# Recognizing a strand and helix surface on N-acetylglucosamine kinase

The site considered here, on a bacterial N-acetylglucosamine kinase, poses a problem of mixed chemistry. Its strands and neighbouring helix present aliphatic and aromatic side chains among acidic and basic ones. A partner must fit the nonpolar groups while compensating any polar group that it takes out of water.

Target sequence: MIDMQPKASLNYRIGIDVGGTKIEGVVLDKDDNECIRLKYATPSGSYGAIVQRIVDLYKDLSFSVGNEAHTLGIGTPGSISPTTGLLRNCNATQLNGHPLHRELERRIGKPFAIENDANCFALAEAQLGAAKEYENVLALVLGTGVGAGLIVRGHLVSGRNRIAGEWGHMVLDPQGPQCYCGRRGCVESYLSGPALERQYTQITGQKLSTEQIVHRAQFNDQDACRILDHFTEYFAQAVASAVALVDPQAIVIGGGLASIDALYTKGAHRLRNLVFSDFYETPILRNQLGNSAGVIGAAMIGI

Starting design, a 72-residue minibinder: GPEVSLLGGEELPASEDEVKAAVELQRRLAQARKRLGRRLTEEEIRRFLEEVAREYGVRPEDIMPKDWPLRR

Predicted structure:
């Protein structure tokens, strides 16, 4: 039987996480120990240069295990359209409209699984990370963009159109900021790093990075604290909508904004007050795998 | 050319020689594990690390994974 021979004999999983600034790769052994990790800069400019960098990274990882049999999974921003086969919905827009999956299969010479980066994060945290005790998990990624992944009965939900978890583009306020997706007031327009920075500038007139704003709040800067307080209000509202739809056993947060402690205290408290339930103790968990979750999740989806 | 960062870190960019050395090190470790049918000892790993580092003109600490037993 195919299942008893090929997968039982494989010693390695390869995962590649394609991002707008970095392309990261990992090899895991059969016990999920990390054997090697490589991180290459994402070329600016052409789609073709990005494809070549992914291929070069894969070849290095495959060579590191003697080109022995392995699975391969690749995480990307956005998703592959099941109708056209083209990548879409990337905020790194140079990737949109290209047949990334087919081109990589041709160049690499083997089939592999491909998934959205937030879905890879969700799978890693649900199987190896903070949410491993739970079968129904909502994972939220709050960074340069906003995404989500959904695990139901221990399985990743990609959706018929491969857009399950595009929570960042649900409309929070139709009178809100313009979103690159063409709508106004998407969750991403409130809960991303850029959104936090914009809110800070609008109130103070000063431009600070997300890291600087969070740092100032930790040292009780009054404006930074007030802005993070508003942020937790938006957070609770946006998450309450997702909870009403999926009612998970746990929520896990990743991305750079996962470092905002208020999400796990004030944000969780505010969420509890907005959920349509007489009692709500669903935990909001900080991610355990950190920056590694995406590439580990990519390795885990591999075939 | 583009910067390459080893070992999942956001620290200093790795040189091309460090990347090649890390890849070759892992290849030799994988081959040895297959040949021996067991996990390698700390001493065996250290020997491969020192050999590869010398051959590629890099420092062993620059190609050692952060979670390896040699760092614990």
């Amino acid at each position: 039987m195919i299942d008893m021979q090929p997968k039982a004999s494989l010693n390695y999983r390869i995962g590649i996480d394609v991002g707008g600034t970095k392309i990261e790769g990992v090899v895991l052994d059969k016990d999920d120990n990390e054997c090697i990790r490589l991180k290459y800069a994402t070329p600016s400019g052409s789609y073709g240069a990005i494809v070549q960098r992914i291929v070069d990274l894969y070849k290095d990882l495959s060579f590191s295990v003697g080109n022995e049999a392995h699975t391969l999974g690749i995480g990307t921003p956005g998703s592959i359209s099941p109708t056209t086969g083209l990548l879409r919905n990337c905020n790194a827009t140079q990737l949109n409209g290209h047949p990334l999956h087919r081109e990589l299969e041709r160049r690499i010479g083997k089939p592999f699984a491909i998934e959205n980066d937030a879905n890879c994060f969700a799978l890693a945290e649900a199987q190896l990370g903070a949410a491993k005790e739970y079968e129904n998990v909502l994972a939220l990624v709050l960074g340069t963009g906003v995404g989500a992944g959904l695990i139901v009965r221990g399985h990743l939900v990609s959706g018929r159109n491969r857009i399950a978890g595009e929570w960042g583009h649900m409309v929070l306020d139709p009178q809100g900021p313009q979103c690159y997706c063409g709508r106004r007031g998407c969750v991403e327009s409130y809960l991303s790093g850029p959104a936090l920075e914009r809110q800070y500038t609008q109130i103070t007139g000063q431009k600070l990075s997300t890291e600087q704003i969070v740092h100032r709040a930790q040292f009780n800067d009054q404006d930074a604290c007030r802005i993070l307080d508003h942020f937790t209000e938006y957070f609770a509202q946006a998450v309450a909508s997702a909870v009403a739809l999926v009612d998970p056993q746990a929520i896990v947060i990743g991305g750079g904004l996962a470092s905002i402690d208020a999400l796990y205290t004030k944000g969780a408290h505010r969420l509890r007050n907005l959920v349509f339930s007489d009692f709500y103790e669903t935990p909001i968990l900080r991610n355990q795998l950190g920056n590694s979750a995406g590439v580990i999740g990519a390795a885990m989806i591999g075939i | 050319g583009p910067e390459v960062s080893l070992l999942g870190g956001e620290e200093l960019p790795a040189s091309e020689d460090e990347v090649k050395a890390a890849v070759e090190l892992q290849r030799r470790l994988a081959q040895a594990r297959k040949r021996l049918g067991r996990r390698l000892t700390e001493e065996e790993i250290r020997r491969f690390l020192e050999e590869v580092a010398r051959e590629y003109g890099v420092r062993p600490e620059d190609i050692m994974p952060k979670d390896w037993p040699l760092r614990r």

All structures and binding effects described here come from computation rather than measurement. Each step mutates the binder and is compared with the working design, the best one up to that point.

## 1. S to E at position 5

The variant with S to E at position 5 is predicted to bind the target about as well as the starting design. S5, in the binder's first strand, rests against target K39. With glutamate the pose shifts, and the residue lies against target A41, making a hydrogen bond between backbones. One contact apparently substitutes for another, and the mutation is not kept.

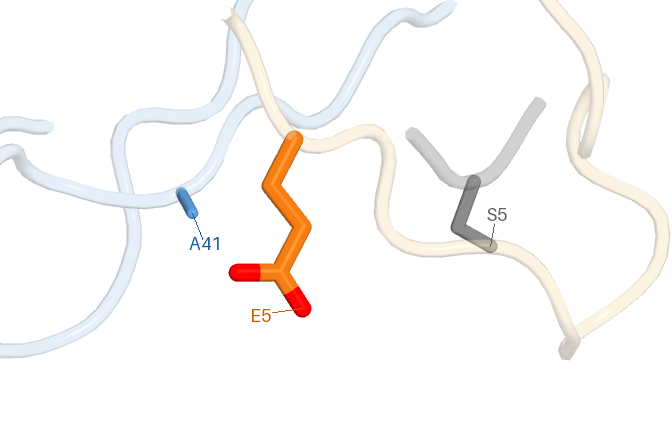
S to E at position 5 beside target A41, with the old binder overlaid on the new pose, the old side chain gray, the new one orange and the target blue. Only one of the repeated predictions is pictured each time, with dashes for its possible hydrogen bonds; only those that persist from model to model count as bonds in the text.

## 2. Q to E at position 26

Incorporating Q to E at position 26 is expected to reduce affinity. Both side chains extend from the binder's first helix to target C35, I36 and S64. Their shapes are nearly identical, so the likely cost is partly burying a carboxylate among residues that offer no positive charge. Q26 stays.

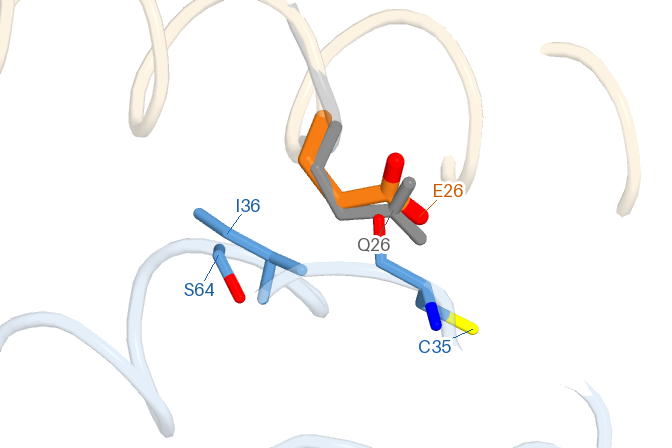
Q to E at position 26, with target C35, I36 and S64.

## 3. G to E at position 8

Our model suggests that G to E at position 8 has little effect on recognition of the target. This loop glycine grazes target R37, whereas the glutamate, in a shifted pose, grazes target N291. Neither contact seems substantial enough to matter, and glycine remains.

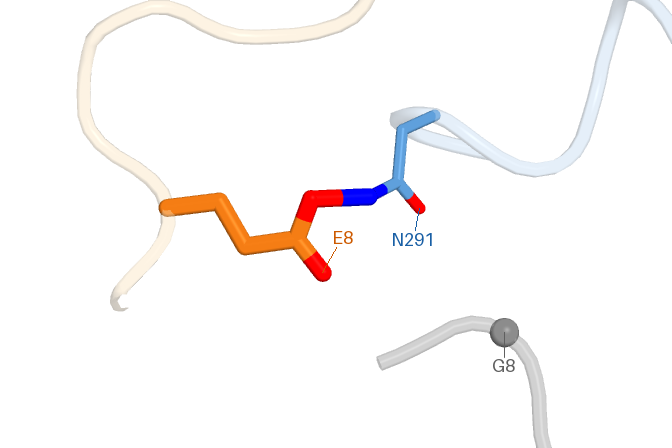
G to E at position 8 near target N291, with the old binder overlaid on the new pose.

## 4. V to Y at position 23 and A to Y at position 30

The expectation is that V to Y at position 23, together with A to Y at position 30, greatly weakens binding. In the binder's first helix, V23 nestles against target D60, F63 and S64, while A30 lightly meets target Y12, S64 and V65. The double variant cannot be placed reliably on the target. Aromatic rings may be too bulky here, although this step cannot apportion the loss. Both mutations are discarded.

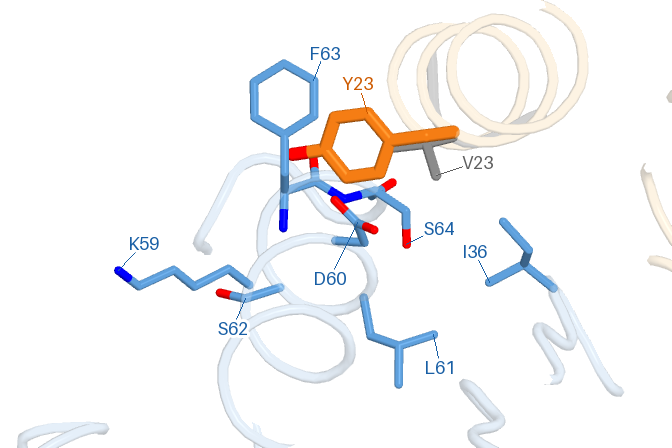
V to Y at position 23, overlaid on the earlier pose, among target residues including I36, D60, F63 and S64.

## 5. R to K at position 39

The variant with R to K at position 39 is predicted to bind about as well as the working design. The binder's loop arginine only brushes target N33, and lysine finds no lasting partner. Conserving the charge at such a peripheral position plausibly changes little. Arginine is retained.

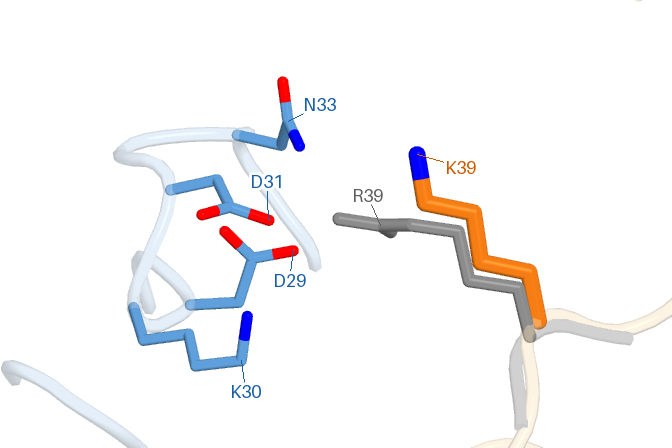
R to K at position 39, with target D29, K30, D31 and N33.

## 6. L to E at position 6 and R to L at position 39

Incorporating L to E at position 6 with R to L at position 39 is expected to lower affinity. The pose shifts, and strand residue 6 trades light contact with target R37 and L38 for light contact with target T21. Binder residue 39 loses its faint contact with target N33.

Elsewhere, binder E3 gains a hydrogen bond to the backbone of target G20, and binder L7 settles against target G256, but these gains evidently do not compensate. Either mutation could be responsible, and neither is kept.

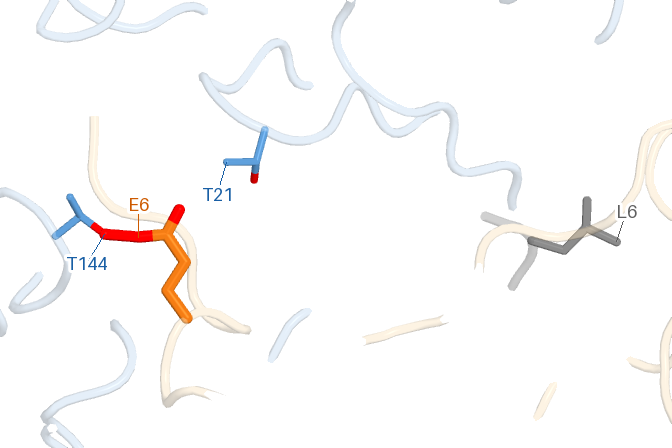
L to E at position 6 near target T21 and T144, with the old binder overlaid on the new pose.

## 7. A to D at position 30

Our model suggests that A to D at position 30 hinders recognition. The alanine lies just within reach of target Y12, S64 and V65, while the aspartate variant has no dependable placement. Aspartate is costly to dehydrate and forms helices less readily than alanine, and either property could contribute. A30 stays.

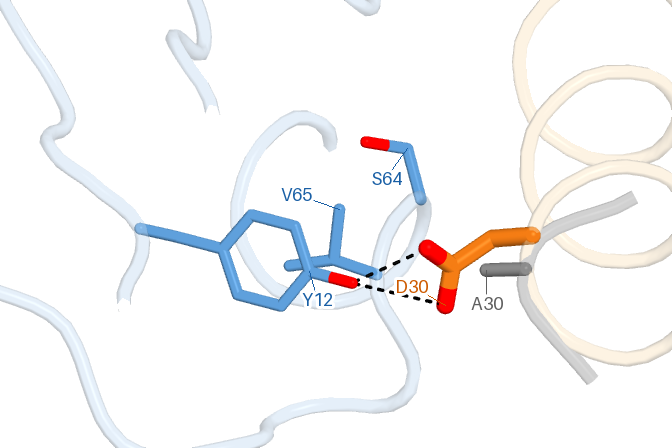
A to D at position 30, with target Y12, S64 and V65.

## 8. P to M at position 2 and A to I at position 22

The prediction is that P to M at position 2, combined with A to I at position 22, greatly strengthens binding. In the binder's strand, P2 only skims target A41 and R53, whereas M2 lies against the ring of target Y40. In the helix, I22 adds a glancing contact with target L38 to the one alanine makes with target I36.

The pose also shifts. Binder G1 and E3 gain backbone hydrogen bonds with target A41 and K39 respectively, and E3 rests along K39. Methionine offers a flexible nonpolar side chain and frees the backbone from proline's ring, which could favor this strand pairing, but this step alone cannot assign credit. Both mutations enter the working design.

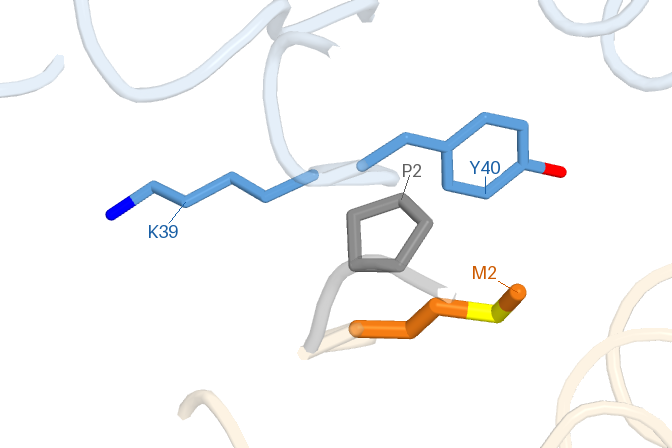
P to M at position 2 beside target K39 and Y40, with the old binder overlaid on the new pose.

## 9. L to K at position 70

The variant with L to K at position 70 is predicted to bind the target better. Neither residue, in a loop near the binder's C terminus, makes sustained contact with the target, so the contacts do not explain the gain. K70 is carried forward.

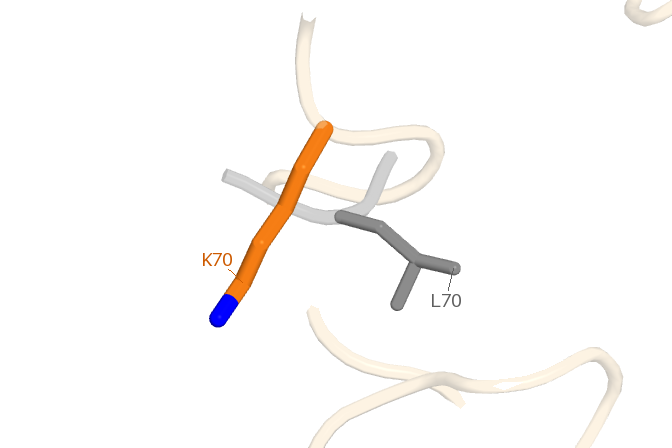
L to K at position 70, with no target residue near enough to draw.

## 10. E to M at position 3

Incorporating E to M at position 3 is expected to leave affinity about the same. Methionine preserves this strand position's packing and backbone hydrogen bond with target K39, but gives up the salt bridge. The bond between binder G1 and target A41 also disappears. This suggests that backbone pairing and packing matter more at position 3 than charge does. E3 remains.

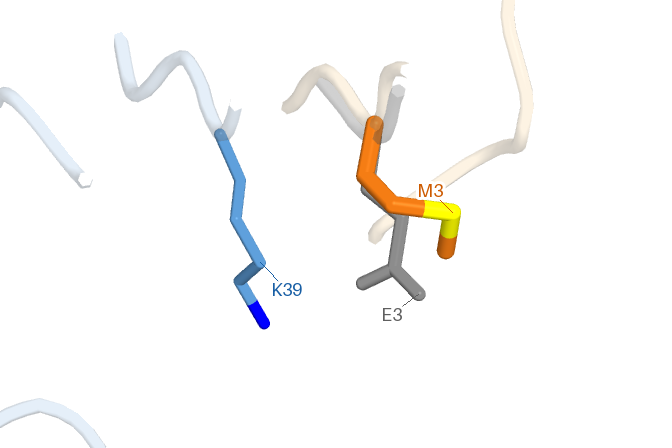
E to M at position 3, with target K39.

## 11. S to T at position 5

Our model suggests that S to T at position 5 severely hinders recognition. In the working design's present pose, S5 makes a backbone hydrogen bond with target R37. Threonine keeps it, but binder E11 loses its salt bridge to that arginine. Since glutamate is tolerated in step 1, albeit in another pose, the difficulty may be branching next to the backbone rather than size. Serine stays.

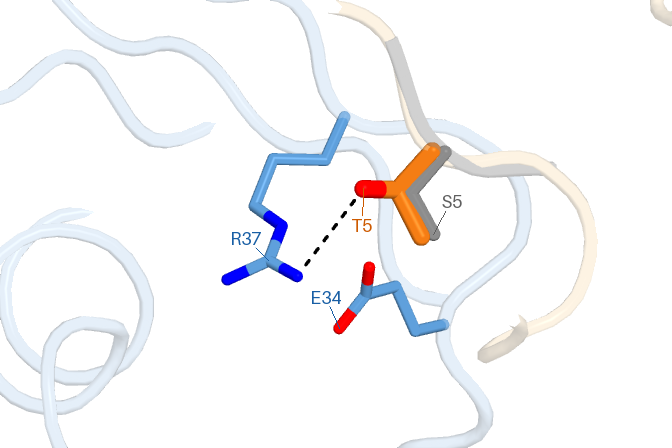
S to T at position 5, with target E34 and R37.

## 12. V to M at position 23

The expectation is that V to M at position 23 weakens binding sharply. Methionine retains target D60 and F63, but leaves S64 and reaches I36 and L38. Binder V4 and A30 gain contacts with target I36 and V65 respectively, while binder G1 loses its bond to target A41 and binder V19 parts from target Y40. The longer side chain seems to disturb the fit of the surrounding interface, and it is not adopted.

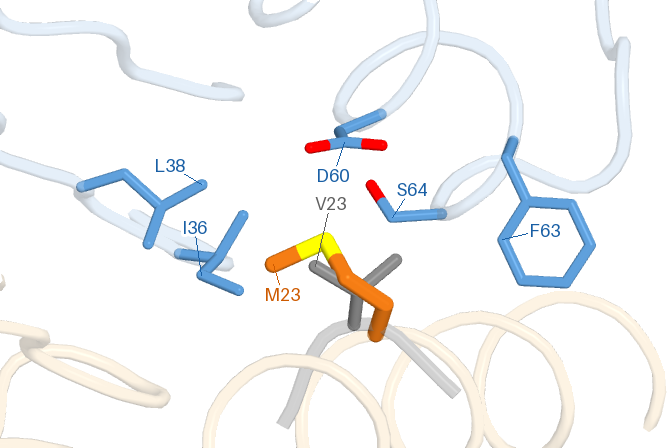
V to M at position 23, with target I36, L38, D60, F63 and S64.

## 13. V to I at position 4

The variant with V to I at position 4 is predicted to bind about as well as the working design. Both branched, nonpolar side chains sit against target L38, and the extra carbon appears to add little to this strand contact. V4 is retained.

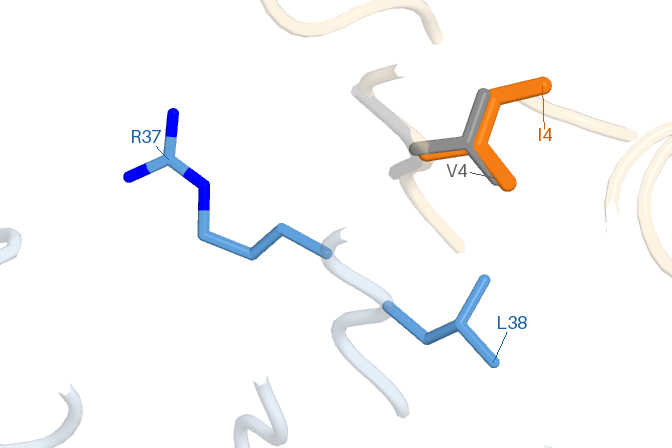
V to I at position 4, with target R37 and L38.

## 14. V to H at position 23

Incorporating V to H at position 23 is expected to reduce affinity greatly. Valine's fit against target D60, F63 and S64 gives way to an uncertain binding arrangement. Histidine is more polar, but what it shares with methionine and tyrosine is greater size, which suggests that this position needs a compact residue. V23 stays.

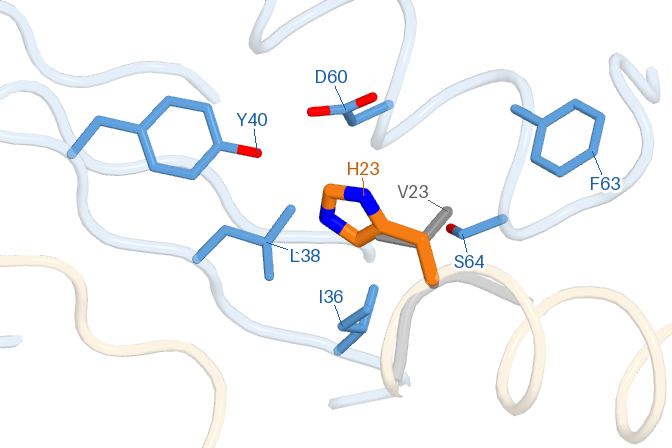
V to H at position 23, overlaid on the earlier pose, with target I36, L38, Y40, D60, F63 and S64.

## 15. I to A at position 22

Our model suggests that I to A at position 22 enhances recognition. The restored alanine stays in slight contact with target I36 and no longer reaches L38, a difference too small to explain the gain clearly. The reversal is kept, and it points to M2 as the likely source of the improvement in step 8.

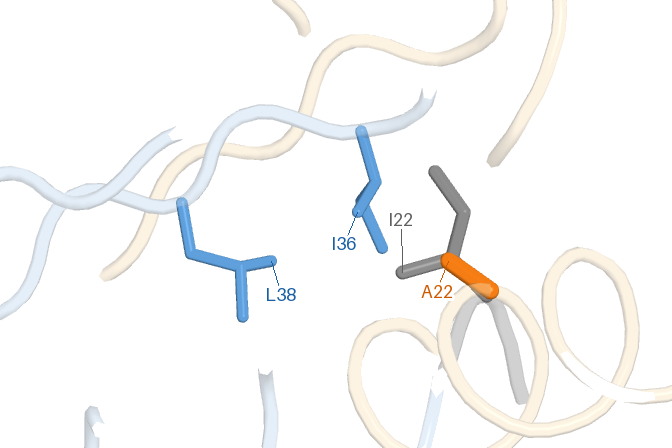
I to A at position 22, with target I36 and L38.

## What this target asks of a binder

The best design overall carries P to M at position 2 and L to K at position 70. It has a confidently modelled interface and is predicted to bind far better than the start.

Final sequence: GMEVSLLGGEELPASEDEVKAAVELQRRLAQARKRLGRRLTEEEIRRFLEEVAREYGVRPEDIMPKDWPKRR

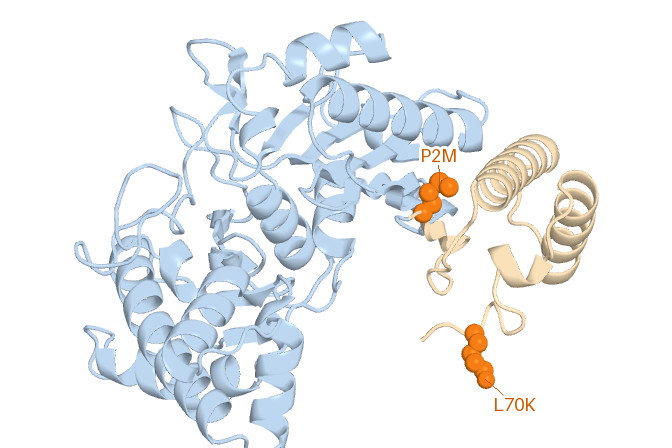
The final complex, with the target pale blue, the binder pale orange and side chains that differ from the start as orange spheres.

The predictions favor an extended binder segment paired with the target's backbone, in which binder G1, E3, S5, L7 and G8 bond to target A41, K39, R37, C35 and E34 respectively. Nonpolar binder residues M2, V4 and L6 cover target Y40, L38 and I36. Position 2 appears to prefer methionine to proline, position 3 accepts glutamate or methionine, and position 4 accepts valine or isoleucine. Position 5 strongly favors serine over threonine, with binder E11 forming salt bridges to target R37 and K39.

In the binder's helix, the predictions favor compact V23 against target D60, F63 and S64, neutral Q26 against target C35, I36 and S64, and alanine at positions 22 and 30. Binder V19, R27 and K34 also meet the target, the last through a salt bridge to E68, though none is varied here. Away from the interface, lysine is preferred to leucine at position 70. The changes to avoid are larger side chains at position 23, threonine at position 5, and negative charge at positions 26 and 30.